# Side-chain edits in a minibinder against a TNase-like protein

The target is the TNase-like domain-containing protein of *Micropruina glycogenica*.

Target sequence: MATVRAAIAALAGCLLVTGCQLTSGHPTTTAAAAVELRRPRVVDGDTFDATDADGRRVRVRLIGVDAPEIRHGATPAQCGAVQAQQELRRLLATVASLQMVPDPNSVAVDRYGRRLGYVQIEAGDVALLLLRAGVVEAWGPRGAAAPTRLSDYRAAQQVAQDAGAGSWRTCGTLGR

Starting binder: MTVPEALSIYKRAEKAFYDFLRENGGYPNPARIPRHLWPELSRLYHAMIDAAFDLEDAIEAAA

A model of the two together, with the target as the first chain:
């Protein structure tokens, strides 16, 4: 079940919001409030669907991290892709709700129509938890303002790498 | 929906998405897709992901 989904929903981290942030002419303001989301369904290690307060499904991309790519077309899954997807599923499996917090340095919506943000659950910042588990890499777009949490994310990645956490032990490098 | 039907739909949606990237200079880097094509890029992306979920649902139902 999960393996088939991981192999099918293969969306590369290179699909991130790089040009949109610059072309919008300004970052999303800090006035944007946290958004409550419910009923998460994981796409891959950095993307999930959820339901907003209006009952609409939204597709959320975790900002500041990049998960290994799952299988797409003839290209095999990158090492660690299933593990990243499974860890995100584990983190979201028991939440009744979660909050998405916009990043003031990033556009709110990317070229795919995905909502960009940080995701908070009772256990903490989801992206940070994935980094500590060693299943994703810290990532920011080149040529745009860095996501505000990126330096903390890079520090967490380094700790996970040094400890051989998760996919760092089995893969050596994630997705790249 | 049966597993073979859902798989066929997923494979067509996947092909449409990646063909679109290649035809418009966005494979492997979709950052190169011109902004006027982003509505179609978004539509194809979501269609592929939705078909992947439908396939997962069909597999679960068949188990």
């Amino acid at each position: 079940m999960a393996t088939v989904r991981a192999a099918i929903a293969a969306l590369a981290g290179c699909l991130l919001v790089t040009g949109c942030q610059l072309t919008s002419g300004h970052p999303t303001t800090t006035a944007a409030a946290a958004v409550e989301l419910r009923r998460p369904r994981v796409v891959d290690g950095d993307t999930f669907d959820a339901t907003d307060a209006d009952g609409r499904r939204v597709r959320v991309r975790l900002i500041g991290v990049d998960a290994p790519e799952i299988r797409h077309g003839a290209t095999p899954a990158q090492c660690g892709a299933v593990q990243a997807q499974q860890e995100l599923r584990r983190l979201l499996a028991t939440v009744a709700s979660l909050q998405m917090v916009p990043d003031p340095n990033s556009v709110a919506v990317d070229r795919y129509g995905r909502r960009l943000g940080y995701v908070q659950i009772e256990a903490g910042d989801v992206a940070l938890l994935l980094l500590r588990a060693g299943v994703v890499e810290a990532w920011g777009p080149r040529g745009a303002a860095a996501p505000t949490r990126l330096s903390d994310y890079r520090a967490a990645q380094q700790v996970a790498q040094d400890a051989g956490a998760g996919s760092w032990r089995t893969c050596g490098t994630l997705g790249r | 929906m049966t597993v073979p039907e859902a798989l066929s739909i997923y494979k067509r949606a996947e092909k449409a998405f990646y063909d679109f990237l290649r035809e418009n200079g966005g494979y492997p880097n979709p950052a190169r897709i011109p902004r006027h094509l982003w509505p179609e890029l978004s539509r194809l992306y979501h269609a592929m992901i939705d078909a992947a979920f439908d396939l997962e649902d069909a597999i679960e139902a068949a188990a």

Every structure and binding outcome here is a computed prediction, not a measurement.

## A52L

Binder A52, in helix 2, grazes target I8. Per the model, A52L probably enhances recognition of the target, and the mutant becomes the parent sequence. The leucine only brushes target L11, while at target H72, binder E14 gains packing and Y18 loses a hydrogen bond. These small changes do not clearly explain the gain.

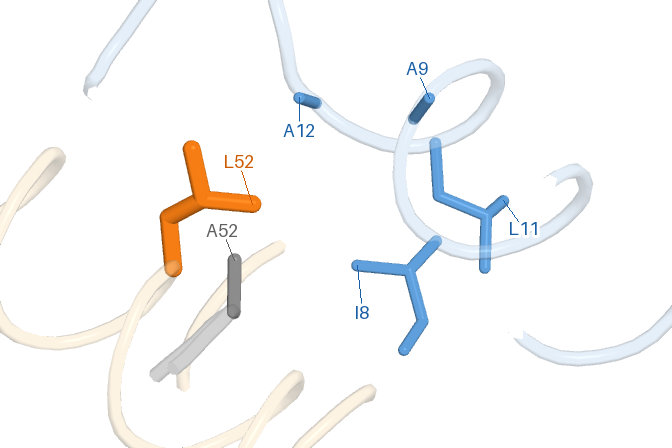
A52L near target I8, A9, L11 and A12, with the old side chain gray, the new one orange and target residues blue. Throughout, dashed lines are the polar contacts of just the one model drawn; the text counts only contacts that most of the models share.

## P30D and I59L

Binder loop residue P30 rests against target Y112, and I59 in helix 2 against target I8. The predicted binding verdict is favorable, so both edits are carried forward. The pose shifts, and L59 has no lasting contact. D30 keeps the Y112 packing and adds hydrogen bonds to Y112 and, through its own backbone, R111. These may help, but neither edit is tested alone.

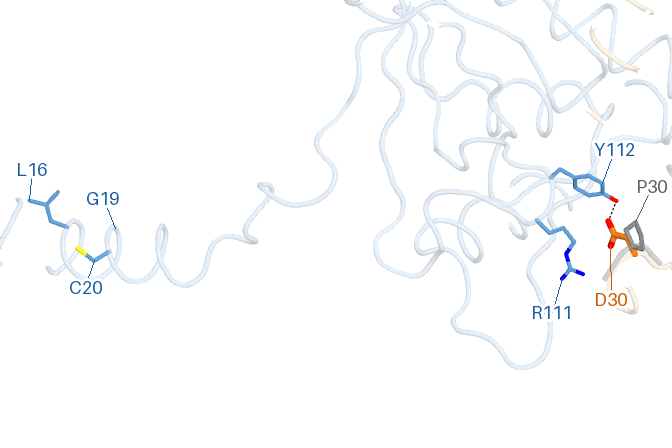
P30D with target R111, Y112, L16, G19 and C20.

## G25D

Binder G25 lies in the loop, without a persistent target contact. The variant's predicted affinity probably stays level with the parent sequence, which is retained. D25 also finds no partner. At target H72, binder Y18 regains its hydrogen bond and Y27 loses its packing, changes that may offset each other.

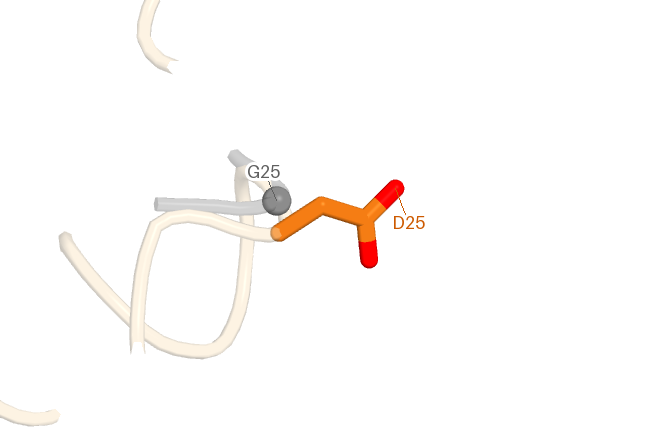
G25D, with no target residue near enough to draw.

## Y45H and D57E

In binder helix 2, Y45 packs against target Y112 and R114 and hydrogen-bonds to R114, while D57 forms a salt bridge with target R41. Per the model, the pair probably impairs recognition severely and is discarded. No reliable pose emerges. Histidine may be too small to replace tyrosine, or the longer glutamate may misplace its charge.

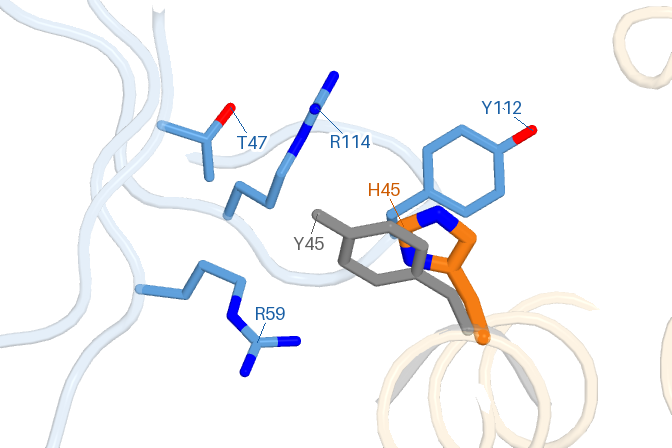
Y45H with target T47, R59, Y112 and R114.

## L41E

Binder L41, in helix 2, lies against target R111 and Y112. The computed verdict on L41E is strongly unfavorable. The glutamate forms a salt bridge with R111 and both packs against and hydrogen-bonds to Y112, but binder F17 and D30 lose their hold on that tyrosine. A charge here apparently disrupts a largely hydrophobic cluster, costing more than the new bonds return.

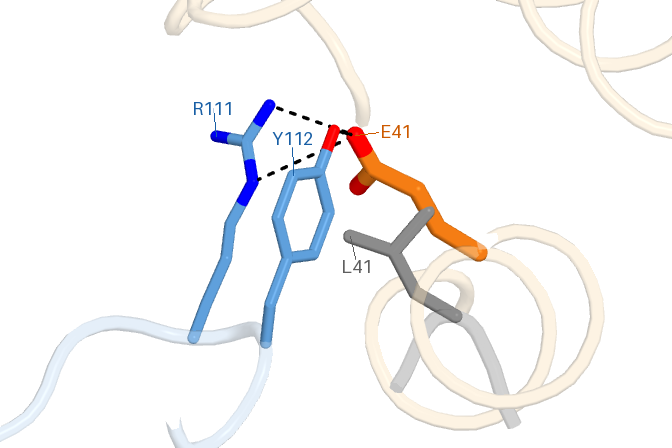
L41E with target R111 and Y112.

## D30L, I49L and D50H

Binder D30 engages target R111 and Y112. In helix 2, I49 packs against target V43 and R59, and D50 pairs with target R57 and R59 despite the like charge of nearby D49. This variant's predicted affinity sinks far below the parent sequence. The binder adopts a different pose, with L30 on target V159, L49 skimming R132, A133 and A165, and H50 unengaged. Losing the salt bridges may contribute, though the edits cannot be separated.

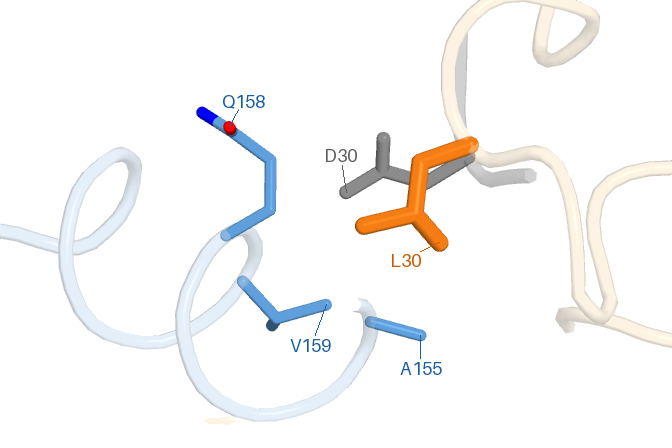
D30L near target A155, Q158 and V159, with the old binder laid onto the new pose.

## A31D

Binder loop residue A31 lightly contacts target R111. Per the model, A31D probably leaves recognition intact, and the parent sequence stands. The aspartate forms a salt bridge with target R142, perhaps worth little because water competes for exposed charges.

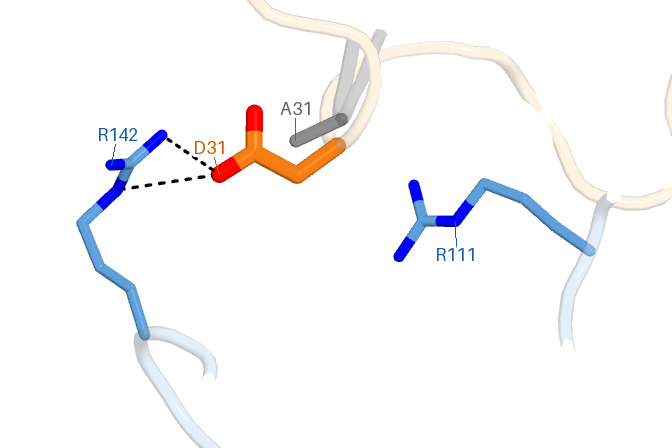
A31D with target R111 and R142.

## R32K and F53L

Binder R32, in the loop, grazes target R111. F53, in helix 2, packs against target R41, V42, V43 and D49, and its backbone hydrogen-bonds to R41. The predicted verdict is strongly unfavorable. K32 still grazes R111, but L53 retains only the R41 and V43 packing. Binder D30 gains a salt bridge to R111, while D50 loses target R57 and Y27 loses target H72. Leucine probably covers the strand surface less well than a flat ring, although R32K may share the cost.

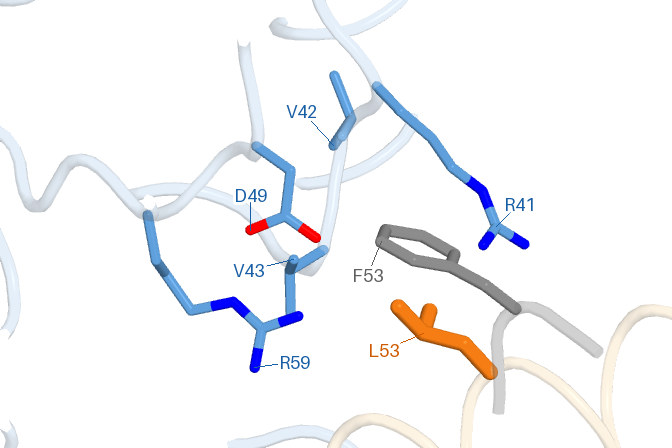
F53L with target R41, V42, V43, D49 and R59.

## Y27L, E56Q and D57A

Binder loop residue Y27 packs against and hydrogen-bonds to target H72. In helix 2, E56 forms salt bridges with target R41 and R89, and D57 with R41. The variant's modelled affinity falls far below the parent sequence, and its placement is uncertain. Neutralizing both acids beside the arginines is a plausible cause, as is losing the tyrosine.

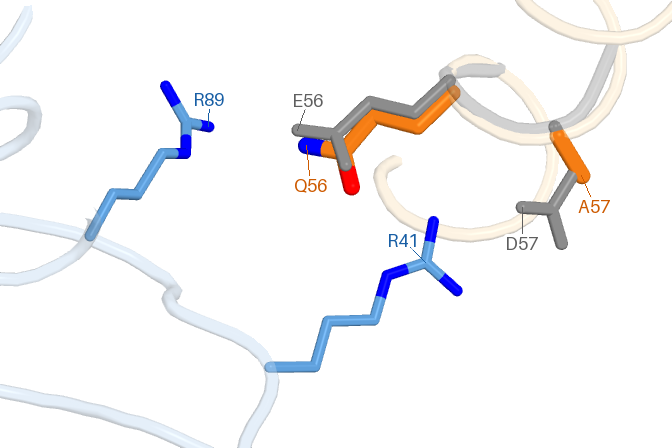
E56Q and D57A with target R41 and R89, the variant laid onto the earlier pose.

## K11R, D30P and H46N

Binder K11, in helix 1, has no stable contact, and D30 engages target R111 and Y112. H46, in helix 2, packs against target R59 and hydrogen-bonds to it and to the Y112 backbone. Per the model, these edits probably enhance recognition, and all three enter the parent sequence. R11 remains free, the restored P30 packs against Y112, and N46 keeps both hydrogen bonds without the packing. A compact amide may suit this polar site, but no edit is isolated. Evidently the D30 hydrogen bonds are dispensable here.

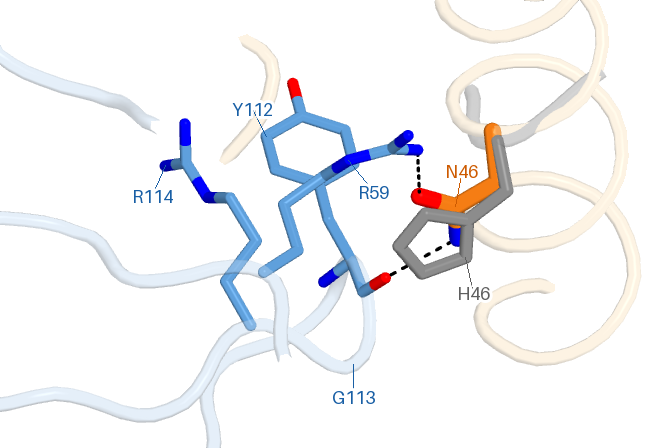
H46N with target R59, Y112, G113 and R114.

## R32N

In the current parent sequence, binder R32 makes no sustained target contact. The computed verdict on R32N is strongly unfavorable. N32 makes none either, yet the pose shifts. The contacts do not explain this loss; arginine may support the loop's shape.

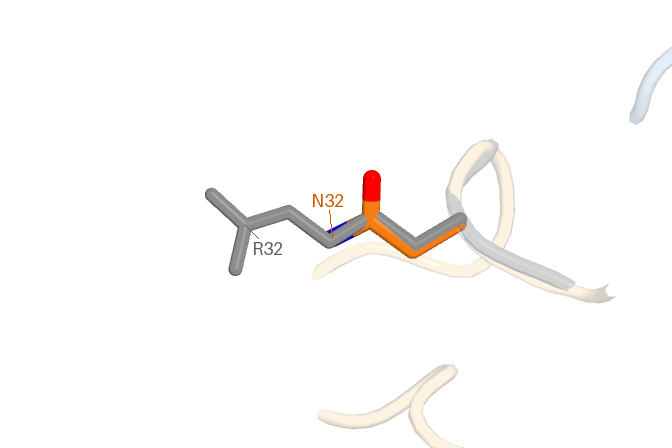
R32N, with the old binder laid onto the new pose and no target residue near enough to draw.

## P30V, S42E and E56A

Binder P30 and helix 2 residue S42 both pack against target Y112, and S42 hydrogen-bonds to its backbone. E56 pairs with target R41 and R89. Predicted affinity drops far below the parent sequence, with no dependable pose. Glutamate may crowd the serine's site, valine may loosen the loop, and alanine cannot form salt bridges; any could be responsible.

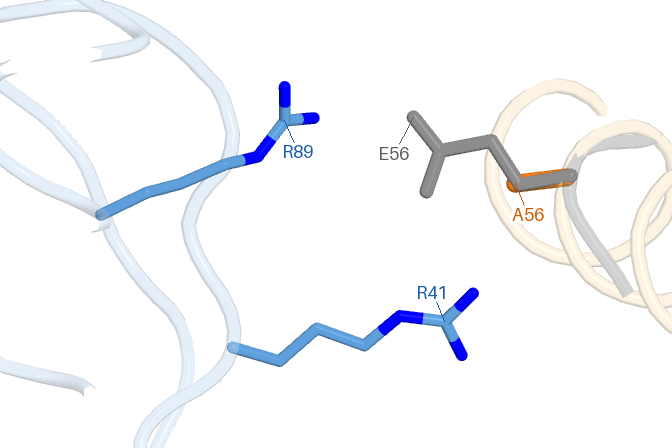
E56A with target R41 and R89, the variant laid onto the earlier pose.

## G25D and A31D

In the binder loop, G25 has no regular partner and A31 brushes target R111. Per the model, the double edit probably leaves recognition intact, and it is not adopted. D25 stays free, while D31 now pairs with R111. As with the single edits, extra negative charge at these positions seems merely tolerated.

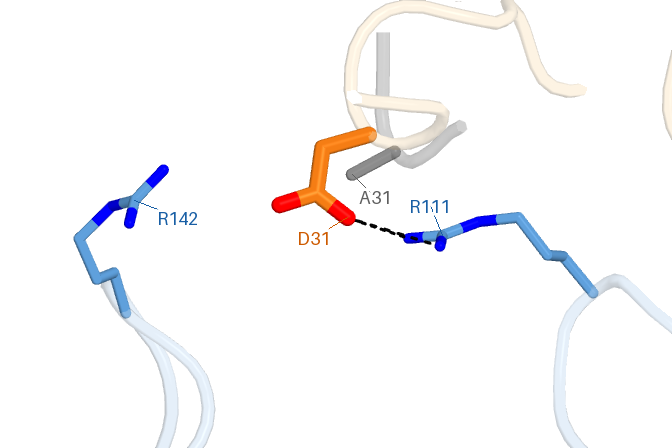
A31D with target R111 and R142.

## Y27H and F53W

Binder Y27 now only skims target T75, while F53 covers target R41, V42, V43 and D49. The predicted binding verdict is unfavorable. The pose shifts and H27 has no lasting contact. W53 keeps the packing and gains a hydrogen bond to D49, but loses the backbone bond to R41. The bulkier ring may displace the helix, although Y27H could also matter.

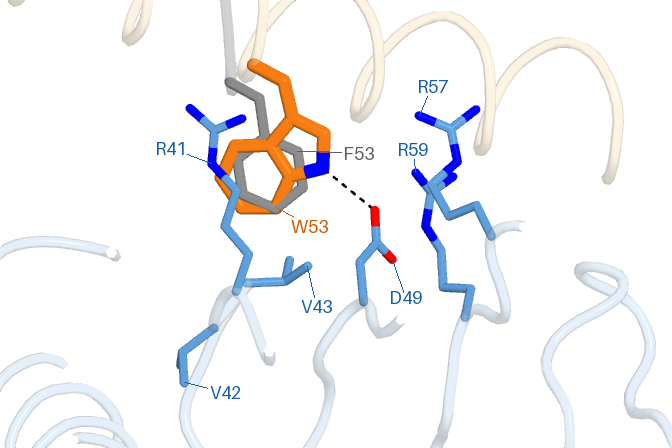
F53W with target R41, V42, V43, D49, R57 and R59.

## P30K, W38K and Y45W

Binder P30 packs against target Y112, W38 in helix 2 against target R111, and Y45 against Y112 and R114. The variant's computed affinity sinks far below the parent sequence, and the model cannot place it with confidence. The lysines may be repelled by this arginine-rich loop, and tryptophan lacks the hydroxyl of Y45.

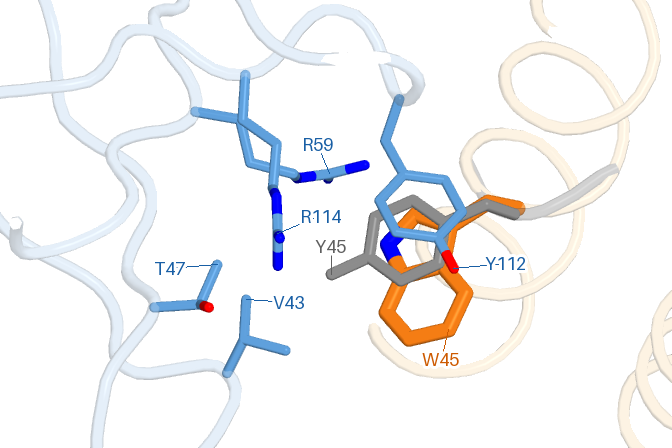
Y45W with target V43, T47, R59, Y112 and R114, the variant laid onto the earlier pose.

## Y45L, D50L and E56L

Binder Y45 hydrogen-bonds to target R114, D50 pairs with target R57 and R59, and E56 with target R41 and R89. Per the model, these edits probably impair recognition severely, leaving no trustworthy pose. Leucine can supply none of these polar interactions, which probably explains the loss, though no single edit can be blamed.

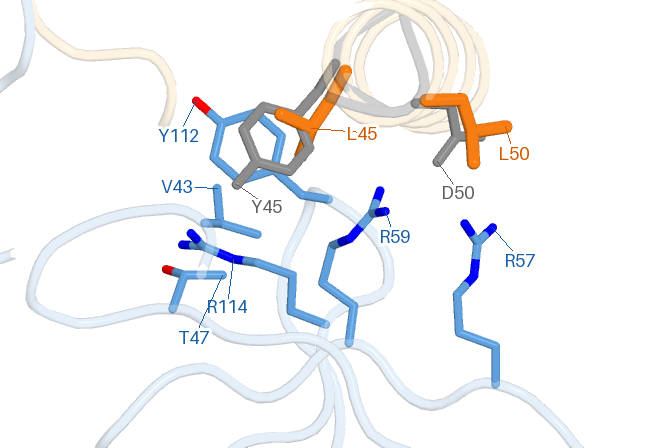
Y45L and D50L with target V43, T47, R57, R59, Y112 and R114, the variant laid onto the earlier pose.

## The resulting design

The best design carries K11R, H46N, A52L and I59L, with position 30 returned to proline. Its modelled interface is confident, and it is predicted to bind far better than the starting binder.

Final binder: MTVPEALSIYRRAEKAFYDFLRENGGYPNPARIPRHLWPELSRLYNAMIDALFDLEDALEAAA

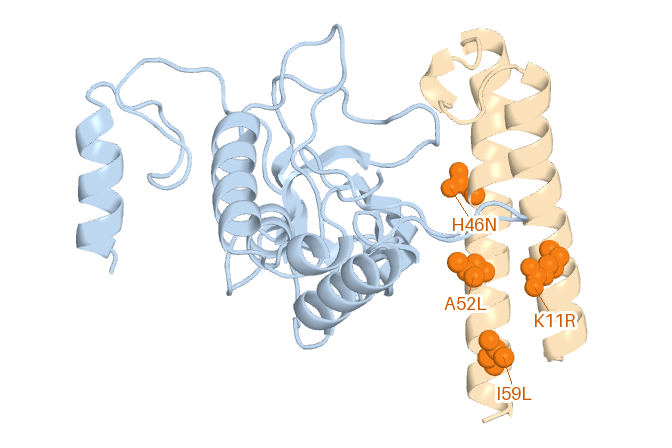
The final complex, with the target pale blue, the binder pale orange and side chains that differ from the start as orange spheres.

## What the predictions favor

Around target R111, Y112 and R114, the predictions favor nonpolar and aromatic packing from binder F17, P30, W38, L41 and Y45, with small polar side chains at S42 and N46 bonding to the Y112 backbone. Along the target strands, they favor hydrophobic I49 and phenylalanine at 53. Binder acids D50, E56 and D57 complement target R41, R57, R59 and R89, while E14 and Y18 contact target H72. Support for most of these positions comes from modelled contacts or combined edits.

The clearest changes to avoid are glutamate at binder position 41 and asparagine at 32, each predicted to be very costly alone. Every mutant replacing Y45, D50, F53 or E56 also fares worse in the model, though always alongside other edits. Acids at 25 and 31 bring no predicted gain, so an added salt bridge is not sufficient reason to keep an edit.